Engineer: The site on small ribosomal subunit protein uS9, from bacteria, mixes exposed aromatic and aliphatic side chains with arginines. How does a binder cover the greasy surface while accommodating those charges?

The target is MEEKKEQVVLEEKGAEDKKSGYLYAIGRRKEAIATVRLYKNGKGKITVNGKLYSEYFPTGEMEQIVSGPLKSVGQADKVDIEAKSFGGGLRGQSEAVRLGISRALVQLNVNFKKNLRKAGYLTRDPRVKERKKPGLKRARRAPQWQKR

The starting 92-residue minibinder is DLDDEIEEYLDEIAEKKNQGGDVSEIMDLFRKMVEKLVEKGDDTEEVRRELRLMLKLFMMMREEMNKHYGGNYDEEFDEIKEYFEELLEKLQ

Structure prediction before any mutation:
């Protein structure tokens, strides 16, 4: 009976875990963070912060940002996504959700990684890293930093 | 690159959660990530903003772990929460 009591207590909360569970991922973009649950054997439902993603992200552009990874690997109608996002603005949050979905997709199937990386969905923007790095070994051509 | 290192920690935290990792392993990853952020961050205000984001994420992980494992991990998480808050106070 103790197993039954535990199951009853957990059934409302753990039903999703018992249905094959979910894959958890985290996405970060600028000052936005998203956590993502990916449920296998879904119908393509995407929710963000308890709302349908198209209600939470009110522009078609942000909808496309969120749905892009799923479409790129042919999973848009095969999984459900439950995301929570915070920080930054809505655009940053949509990009954080996109990264989280992409990372969850890699956990689902490692073979998706190549396409997701090629589309730019798996990395923060690598071009943000400008070459501020001086050539460490070289004297910087101390060209009179303040020459006028 | 600090952003790359942070992303690796975030990926590892998620992987440990998916593998059913011990709460202490996840907390250790959070601690290491925060230490790296403070160690390598250049701008105090930027570090403070990142710490607040990481604290929020950490508290959401507590809810995730409690739901997933059917237990209560609040005590284990409170020690790390206090660590985050102490760092935020030190950084002003």
């Amino acid at each position: 009976m103790e197993e039954k009591k535990e199951q009853v207590v957990l059934e409302e909360k753990g039903a999703e875990d018992k249905k094959s569970g979910y894959l958890y991922a985290i996405g970060r973009r600028k000052e936005a963070i998203a956590t993502v649950r990916l449920y296998k054997n879904g119908k393509g439902k995407i929710t963000v912060n308890g709302k349908l993603y198209s209600e939470y992200f009110p522009t078609g552009e942000m909808e496309q940002i969120v749905s892009g990874p799923l479409k790129s690997v042919g999973q848009a109608d095969k999984v459900d996504i439950e995301a929570k996002s915070f920080g930054g603005g809505l655009r940053g949050q949509s990009e954080a959700v996109r990264l989280g979905i992409s990372r969850a997709l890699v956990q689902l199937n490692v073979n998706f990684k190549k396409n997701l990386r090629k589309a730019g969905y798996l990395t923060r923007d690598p071009r943000v890293k400008e070459r501020k790095k001086p050539g460490l070994k070289r004297a910087r051509r101390a060209p009179q930093w303040q020459k006028r | 690159d600090l952003d790359d290192e942070i992303e690796e920690y975030l990926d590892e935290i998620a992987e440990k959660k998916n593998q059913g990792g011990d709460v202490s392993e996840i907390m250790d990853l959070f601690r290491k990530m925060v230490e790296k952020l403070v160690e390598k961050g250049d701008d105090t205000e930027e570090v403070r903003r990142e710490l607040r984001l990481m604290l929020k994420l950490f508290m959401m992980m507590r809810e995730e772990m409690n739901k997933h494992y059917g237990g209560n991990y609040d005590e284990e998480f409170d020690e790390i929460k206090e660590y985050f808050e102490e760092l935020l106070e030190k950084l002003q």

Analyst: Binder helices 1 and 3 lie against the target's strands. The structures and binding effects are believable, but all are computed, not measured.

Engineer: What does D1G+E50D+K56R do?

Analyst: The calculation finds little difference, so the start remains the running best. Binder position 1 has no stable contact either way. In a shifted pose, the shorter Asp50 loses the salt bridge to target Arg28, while Arg56 rests on target Phe86 as lysine does.

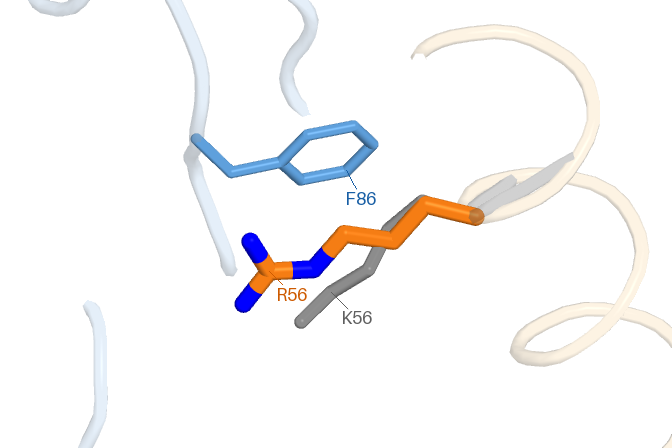
K56R beside target Phe86, with the old side chain gray, the new one orange and target residues blue. The close-ups each come from a single predicted structure, whose polar contacts are dashed; some don't hold up in repeat predictions, and the text doesn't count them.

Engineer: And A14V+K56E+E64K?

Analyst: This candidate is strongly disfavored by the calculation. Binder Val14 trades target Ala25 for Ile26, and Glu56 still touches target Phe86. Lys64 replaces a salt bridge to target Arg37 with positive charge near target Arg37 and Lys84, a likely source of repulsion.

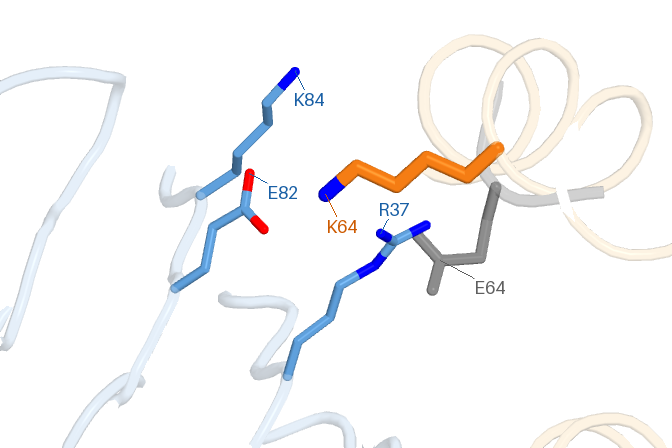
E64K with target Arg37, Glu82 and Lys84.

Engineer: What about D4E+A14G+L57E?

Analyst: It is a far poorer predicted binder, with no reliable placement. Binder Leu57 normally covers target Ile26 and Ile33, where a carboxylate may be costly. Glycine could also loosen helix 1 and forfeit Ala14's contact with target Tyr24.

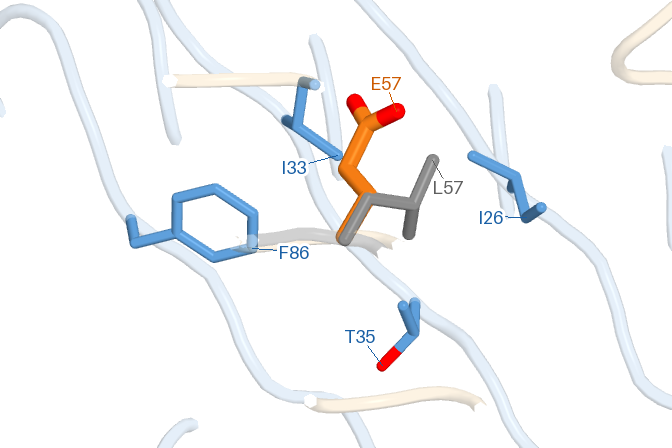
L57E overlaid on the earlier pose, near target Ile26, Ile33 and Phe86.

Engineer: How does D1E+E7L+E64M fare?

Analyst: It is far inferior by the score, and its pose is uncertain. It removes binder Glu7, which pairs with target Arg28 and Arg103, and binder Glu64, which pairs with target Arg37. Hydrophobic replacements cannot supply those salt bridges.

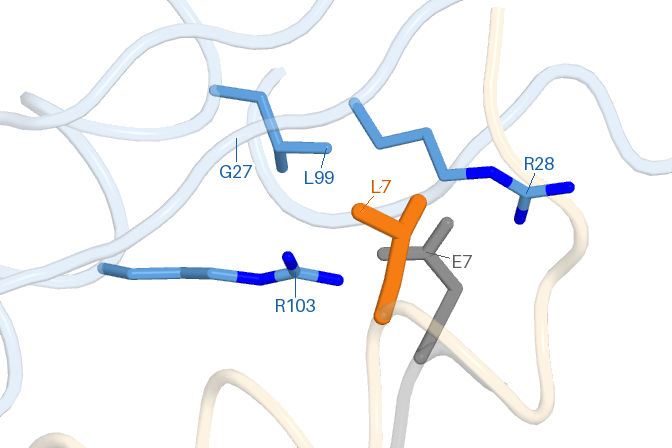
E7L overlaid on the earlier pose, near target Arg28 and Arg103.

Engineer: And E7D+K17F+E50L?

Analyst: The calculation favors it, making it the running best. As the pose shifts, binder Asp7 bridges target Arg28 and Arg124 instead of Arg28 and Arg103. Phe17 gives up lysine's hydrogen bond to target Tyr22 but stays against Tyr24, a plausible aromatic pairing. Leu50 loses its salt bridge and only grazes the target. No single mutation can take the credit.

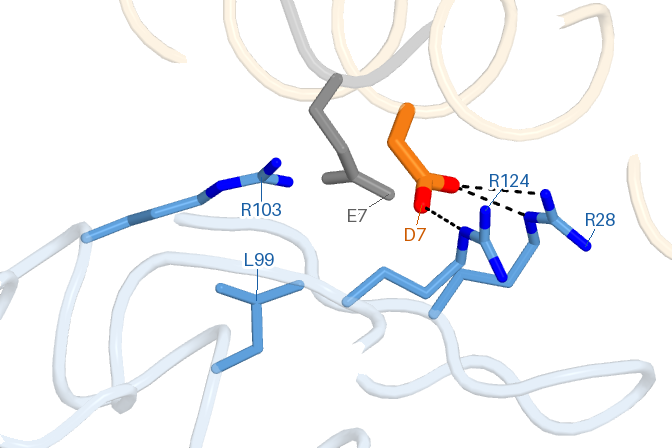
E7D among target Arg28, Arg103 and Arg124.

Engineer: From there, D3S+L53F+M54L?

Analyst: That gives a much poorer predicted binder. Binder Ser3 hydrogen-bonds to target Arg28, but aspartate's salt bridges to Arg28 and Arg124 are gone. Phe53 reaches target Gly87 as well as Glu31 and Phe86, while Leu54 largely withdraws from target Ile33. The losses may outweigh the added reach.

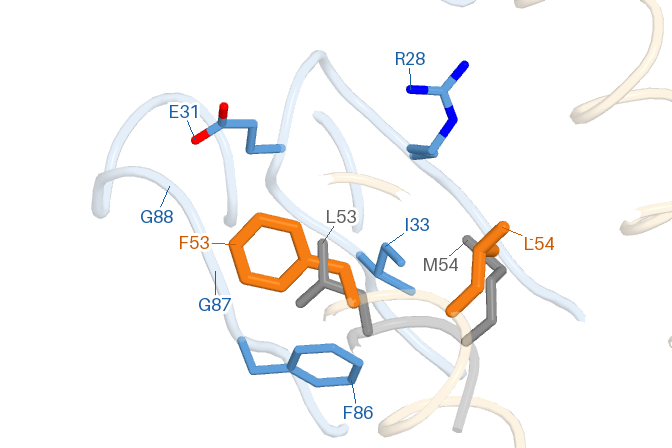
L53F+M54L near target Glu31, Ile33 and Phe86.

Engineer: What happens with D3E+N18Q+L53Q?

Analyst: The calculation heavily disfavors it. Binder Glu3 pairs with target Arg28 but not Arg124. Gln18 keeps the hydrogen bond to target Tyr24's backbone yet stops packing against that residue. Gln53 leaves target Phe86 and finds polar partners, perhaps a poor trade for hydrophobic cover.

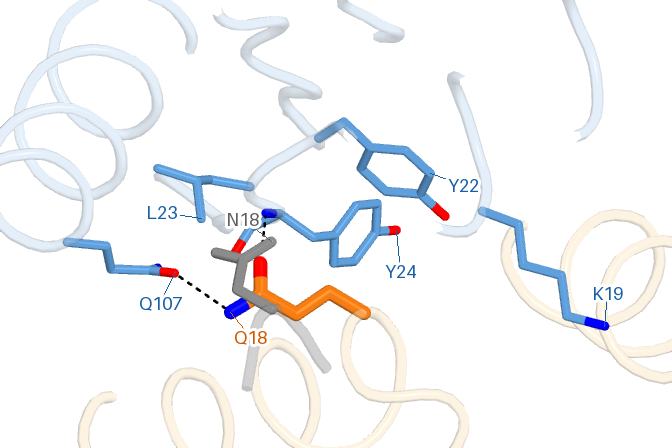
N18Q beside target Leu23 and Tyr24.

Engineer: And L37I+K56R+M61V?

Analyst: This is a better predicted binder and becomes the running best. Binder Ile37, in helix 2, has no lasting target contact, Arg56 stays on target Phe86, and Val61 only brushes target Tyr24, which methionine lies against. The pose shifts, but these contacts do not explain the gain.

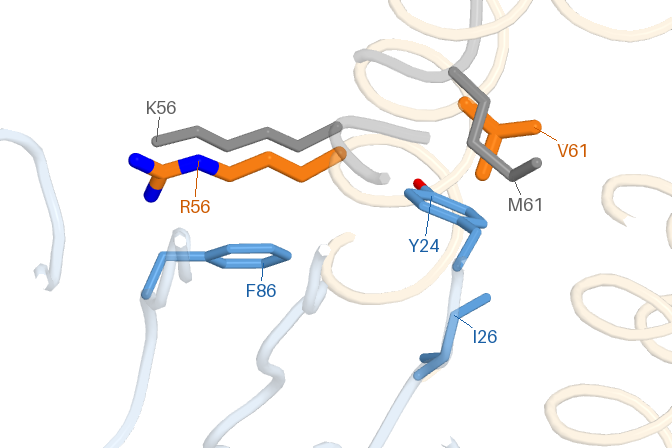
K56R+M61V with target Tyr24, Ile26 and Phe86.

Engineer: Building on that, D11E+L57Y+E64M?

Analyst: By the score it is far inferior. Binder Glu11 gains a salt bridge to target Arg103, and Tyr57 spreads across the strands and hydrogen-bonds to target Tyr24. However, Met64 loses its links to target Tyr22 and Arg37, and binder Leu53 leaves target Phe86. New contacts apparently need not compensate for old ones.

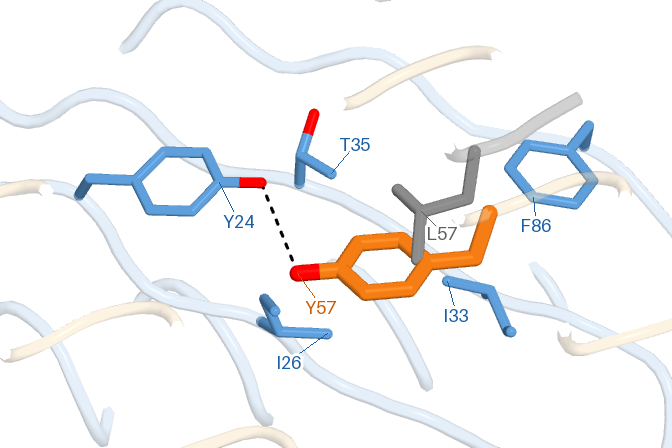
L57Y among target Tyr24, Ile26, Ile33 and Phe86.

Engineer: What about D3R+I6M+N18D?

Analyst: It is sharply disfavored by the calculation. Binder Arg3 loses the salt bridges to target Arg28 and Arg124, as expected from reversing the charge. Met6 leaves target Arg28, and Asp18 abandons target Leu23 and Tyr24 for Gln107. Helix 1 seems to lose its hold at both ends.

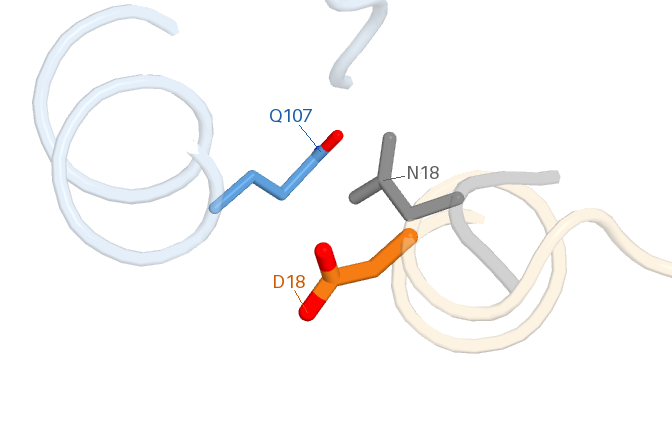
N18D beside target Gln107.

Engineer: And D7P+L10V+E64K?

Analyst: Predicted binding is far poorer, with no dependable pose. Proline removes binder Asp7's salt bridges and may distort helix 1. Valine shortens binder Leu10, which covers target Ile26 and Arg28, and Lys64 cannot pair with target Arg37.

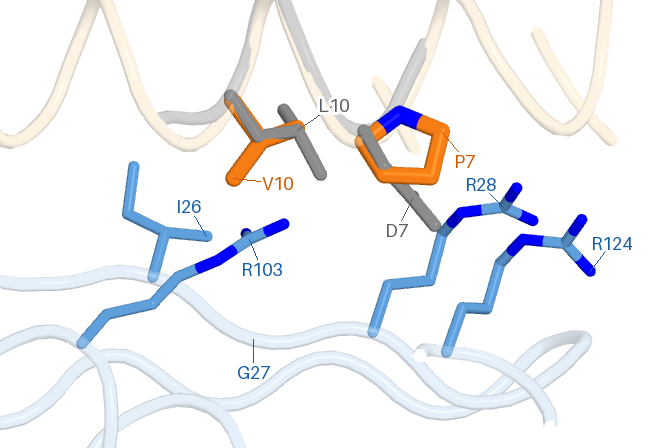
D7P+L10V overlaid on the earlier pose, near target Ile26, Arg28 and Arg124.

Engineer: How about D7W+L10W+H68I?

Analyst: This too is far inferior by the score and cannot be placed with confidence. The tryptophans may crowd target Arg28 while removing its acidic partner at binder position 7. Isoleucine also cannot reproduce binder His68's hydrogen bond to target Tyr22.

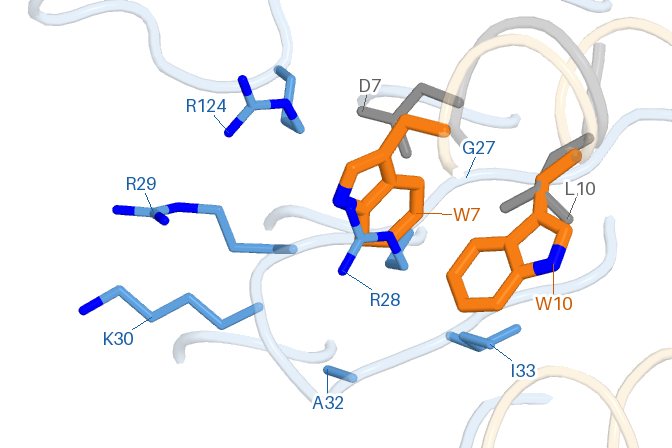
D7W+L10W overlaid on the earlier pose, near target Arg28, Ile33 and Arg124.

Engineer: And D7Y+E15T+L57M?

Analyst: It is a poorer predicted binder, though not drastically so. Binder Tyr7 exchanges its salt bridges for packing against target Leu99, Arg103 and Arg124, plus backbone hydrogen bonds. Thr15 gains a hydrogen bond to target Gln107, and Met57 keeps target Ile26 and Ile33 covered. These may partly offset the missing charge.

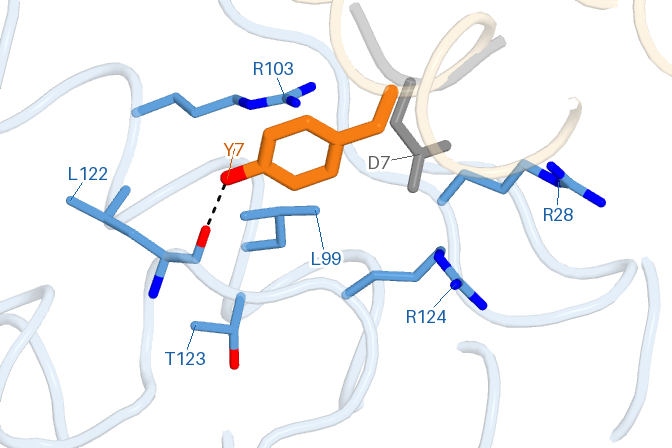
D7Y among target Leu99, Arg103, Leu122 and Arg124.

Engineer: What does A14I+E63Y+H68R give?

Analyst: A candidate the calculation strongly disfavors. Binder Ile14 loses target Ala25, and binder Leu10 comes off target Ile26, suggesting that extra bulk spoils a close fit. Position 63 remains marginal. Arg68 hydrogen-bonds to target Tyr22's backbone but lacks histidine's packing there.

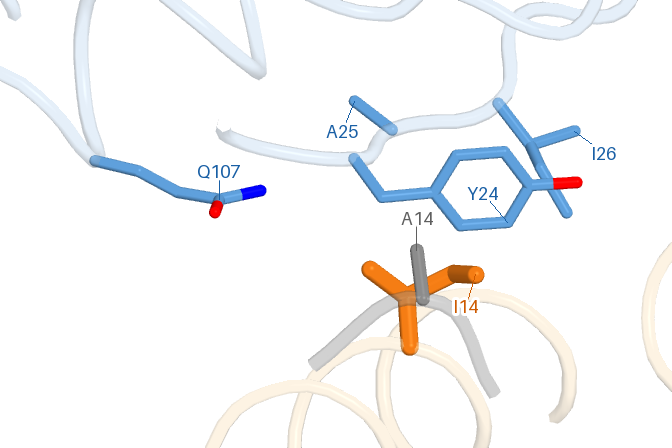
A14I against target Tyr24, Ala25 and Ile26.

Engineer: And L10Y+D11Q+L53S?

Analyst: The score puts it far below the running best. Binder Tyr10 additionally reaches target Ile33, and Gln11 stays on target Arg103, but binder Asp7 switches from target Arg28 to Arg103. Ser53 scarcely reaches target Ile33 and Phe86, probably leaving that hydrophobic patch poorly covered.

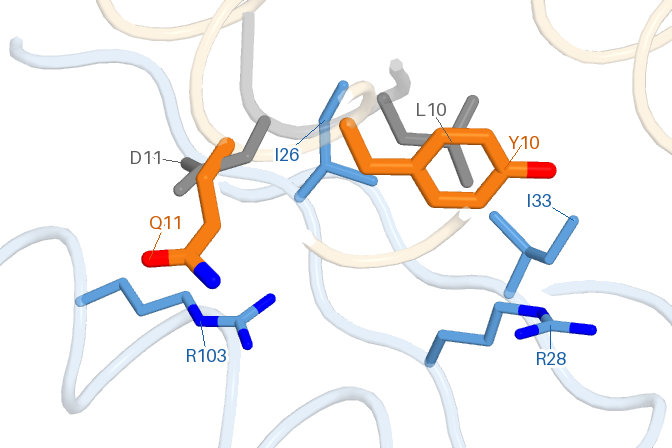
L10Y+D11Q with target Ile26, Arg28, Ile33 and Arg103.

Engineer: What about L10A+I13V+E64K?

Analyst: It is a much poorer predicted binder. Binder Ala10 keeps target Ile26 but loses Arg28, while position 13 remains peripheral. Lys64 still hydrogen-bonds to target Tyr22, without the salt bridge to Arg37, so that hydrogen bond may not be enough.

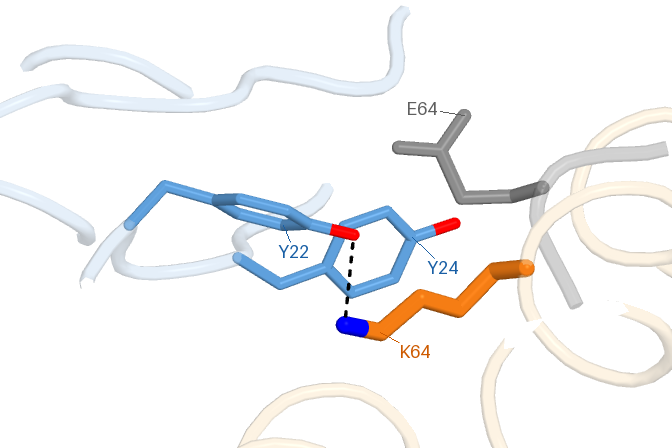
E64K beside target Tyr22 and Tyr24.

Engineer: And D3W+D11Q+L53F?

Analyst: The calculation disfavors it by a wide margin. Binder Trp3 lies against target Arg28 without salt bridges, and binder Asp4 loses target Arg124. Gln11 still touches target Arg103, while Phe53 leaves target Phe86. Aromatic bulk seems a poor substitute for the charge pairing.

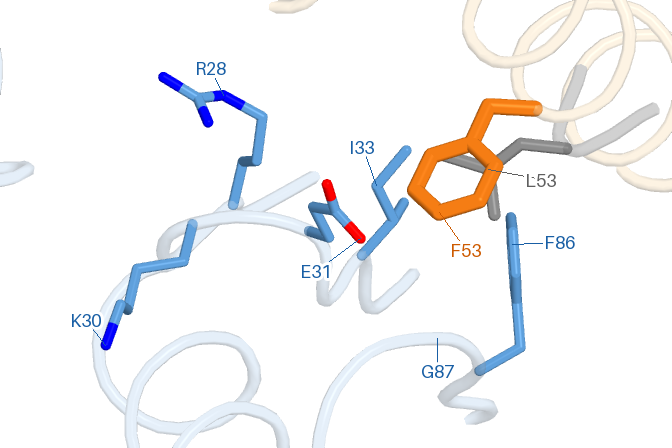
L53F near target Glu31, Ile33 and Phe86.

Engineer: Which design is best overall?

Analyst: The one carrying E7D+K17F+L37I+E50L+K56R+M61V, a far better predicted binder than the start, with a confidently modelled interface.

Its sequence is DLDDEIDEYLDEIAEKFNQGGDVSEIMDLFRKMVEKIVEKGDDTEEVRRLLRLMLRLFMMVREEMNKHYGGNYDEEFDEIKEYFEELLEKLQ

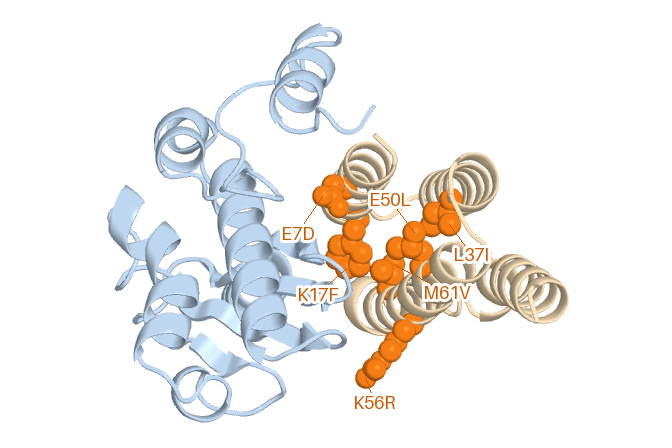
The final complex, with the target pale blue, the binder pale orange and the changed side chains as orange spheres.

Engineer: So what does this target want?

Analyst: The predictions favor a close-fitting hydrophobic center with acids at its edges, though grouped mutations make each position's role an inference. Binder Asp3, Asp4 and Asp7 meet the target's Arg28 and Arg124 cluster, and binder Glu64 meets target Arg37. Between them, binder Leu10, Leu53 and Leu57 cover target Ile26, Ile33 and Phe86, helped by binder Met54, Arg56 and Met60. Small Ala14, aromatic Phe17 and hydrogen-bonding Asn18 and His68 fit the binder to the target strand from Tyr22 to Ile26.

The predictions argue against removing or reversing those acids, resizing binder positions 10 and 14, or putting polar or bulky aromatic side chains at 53 and 57, even when they add new contacts.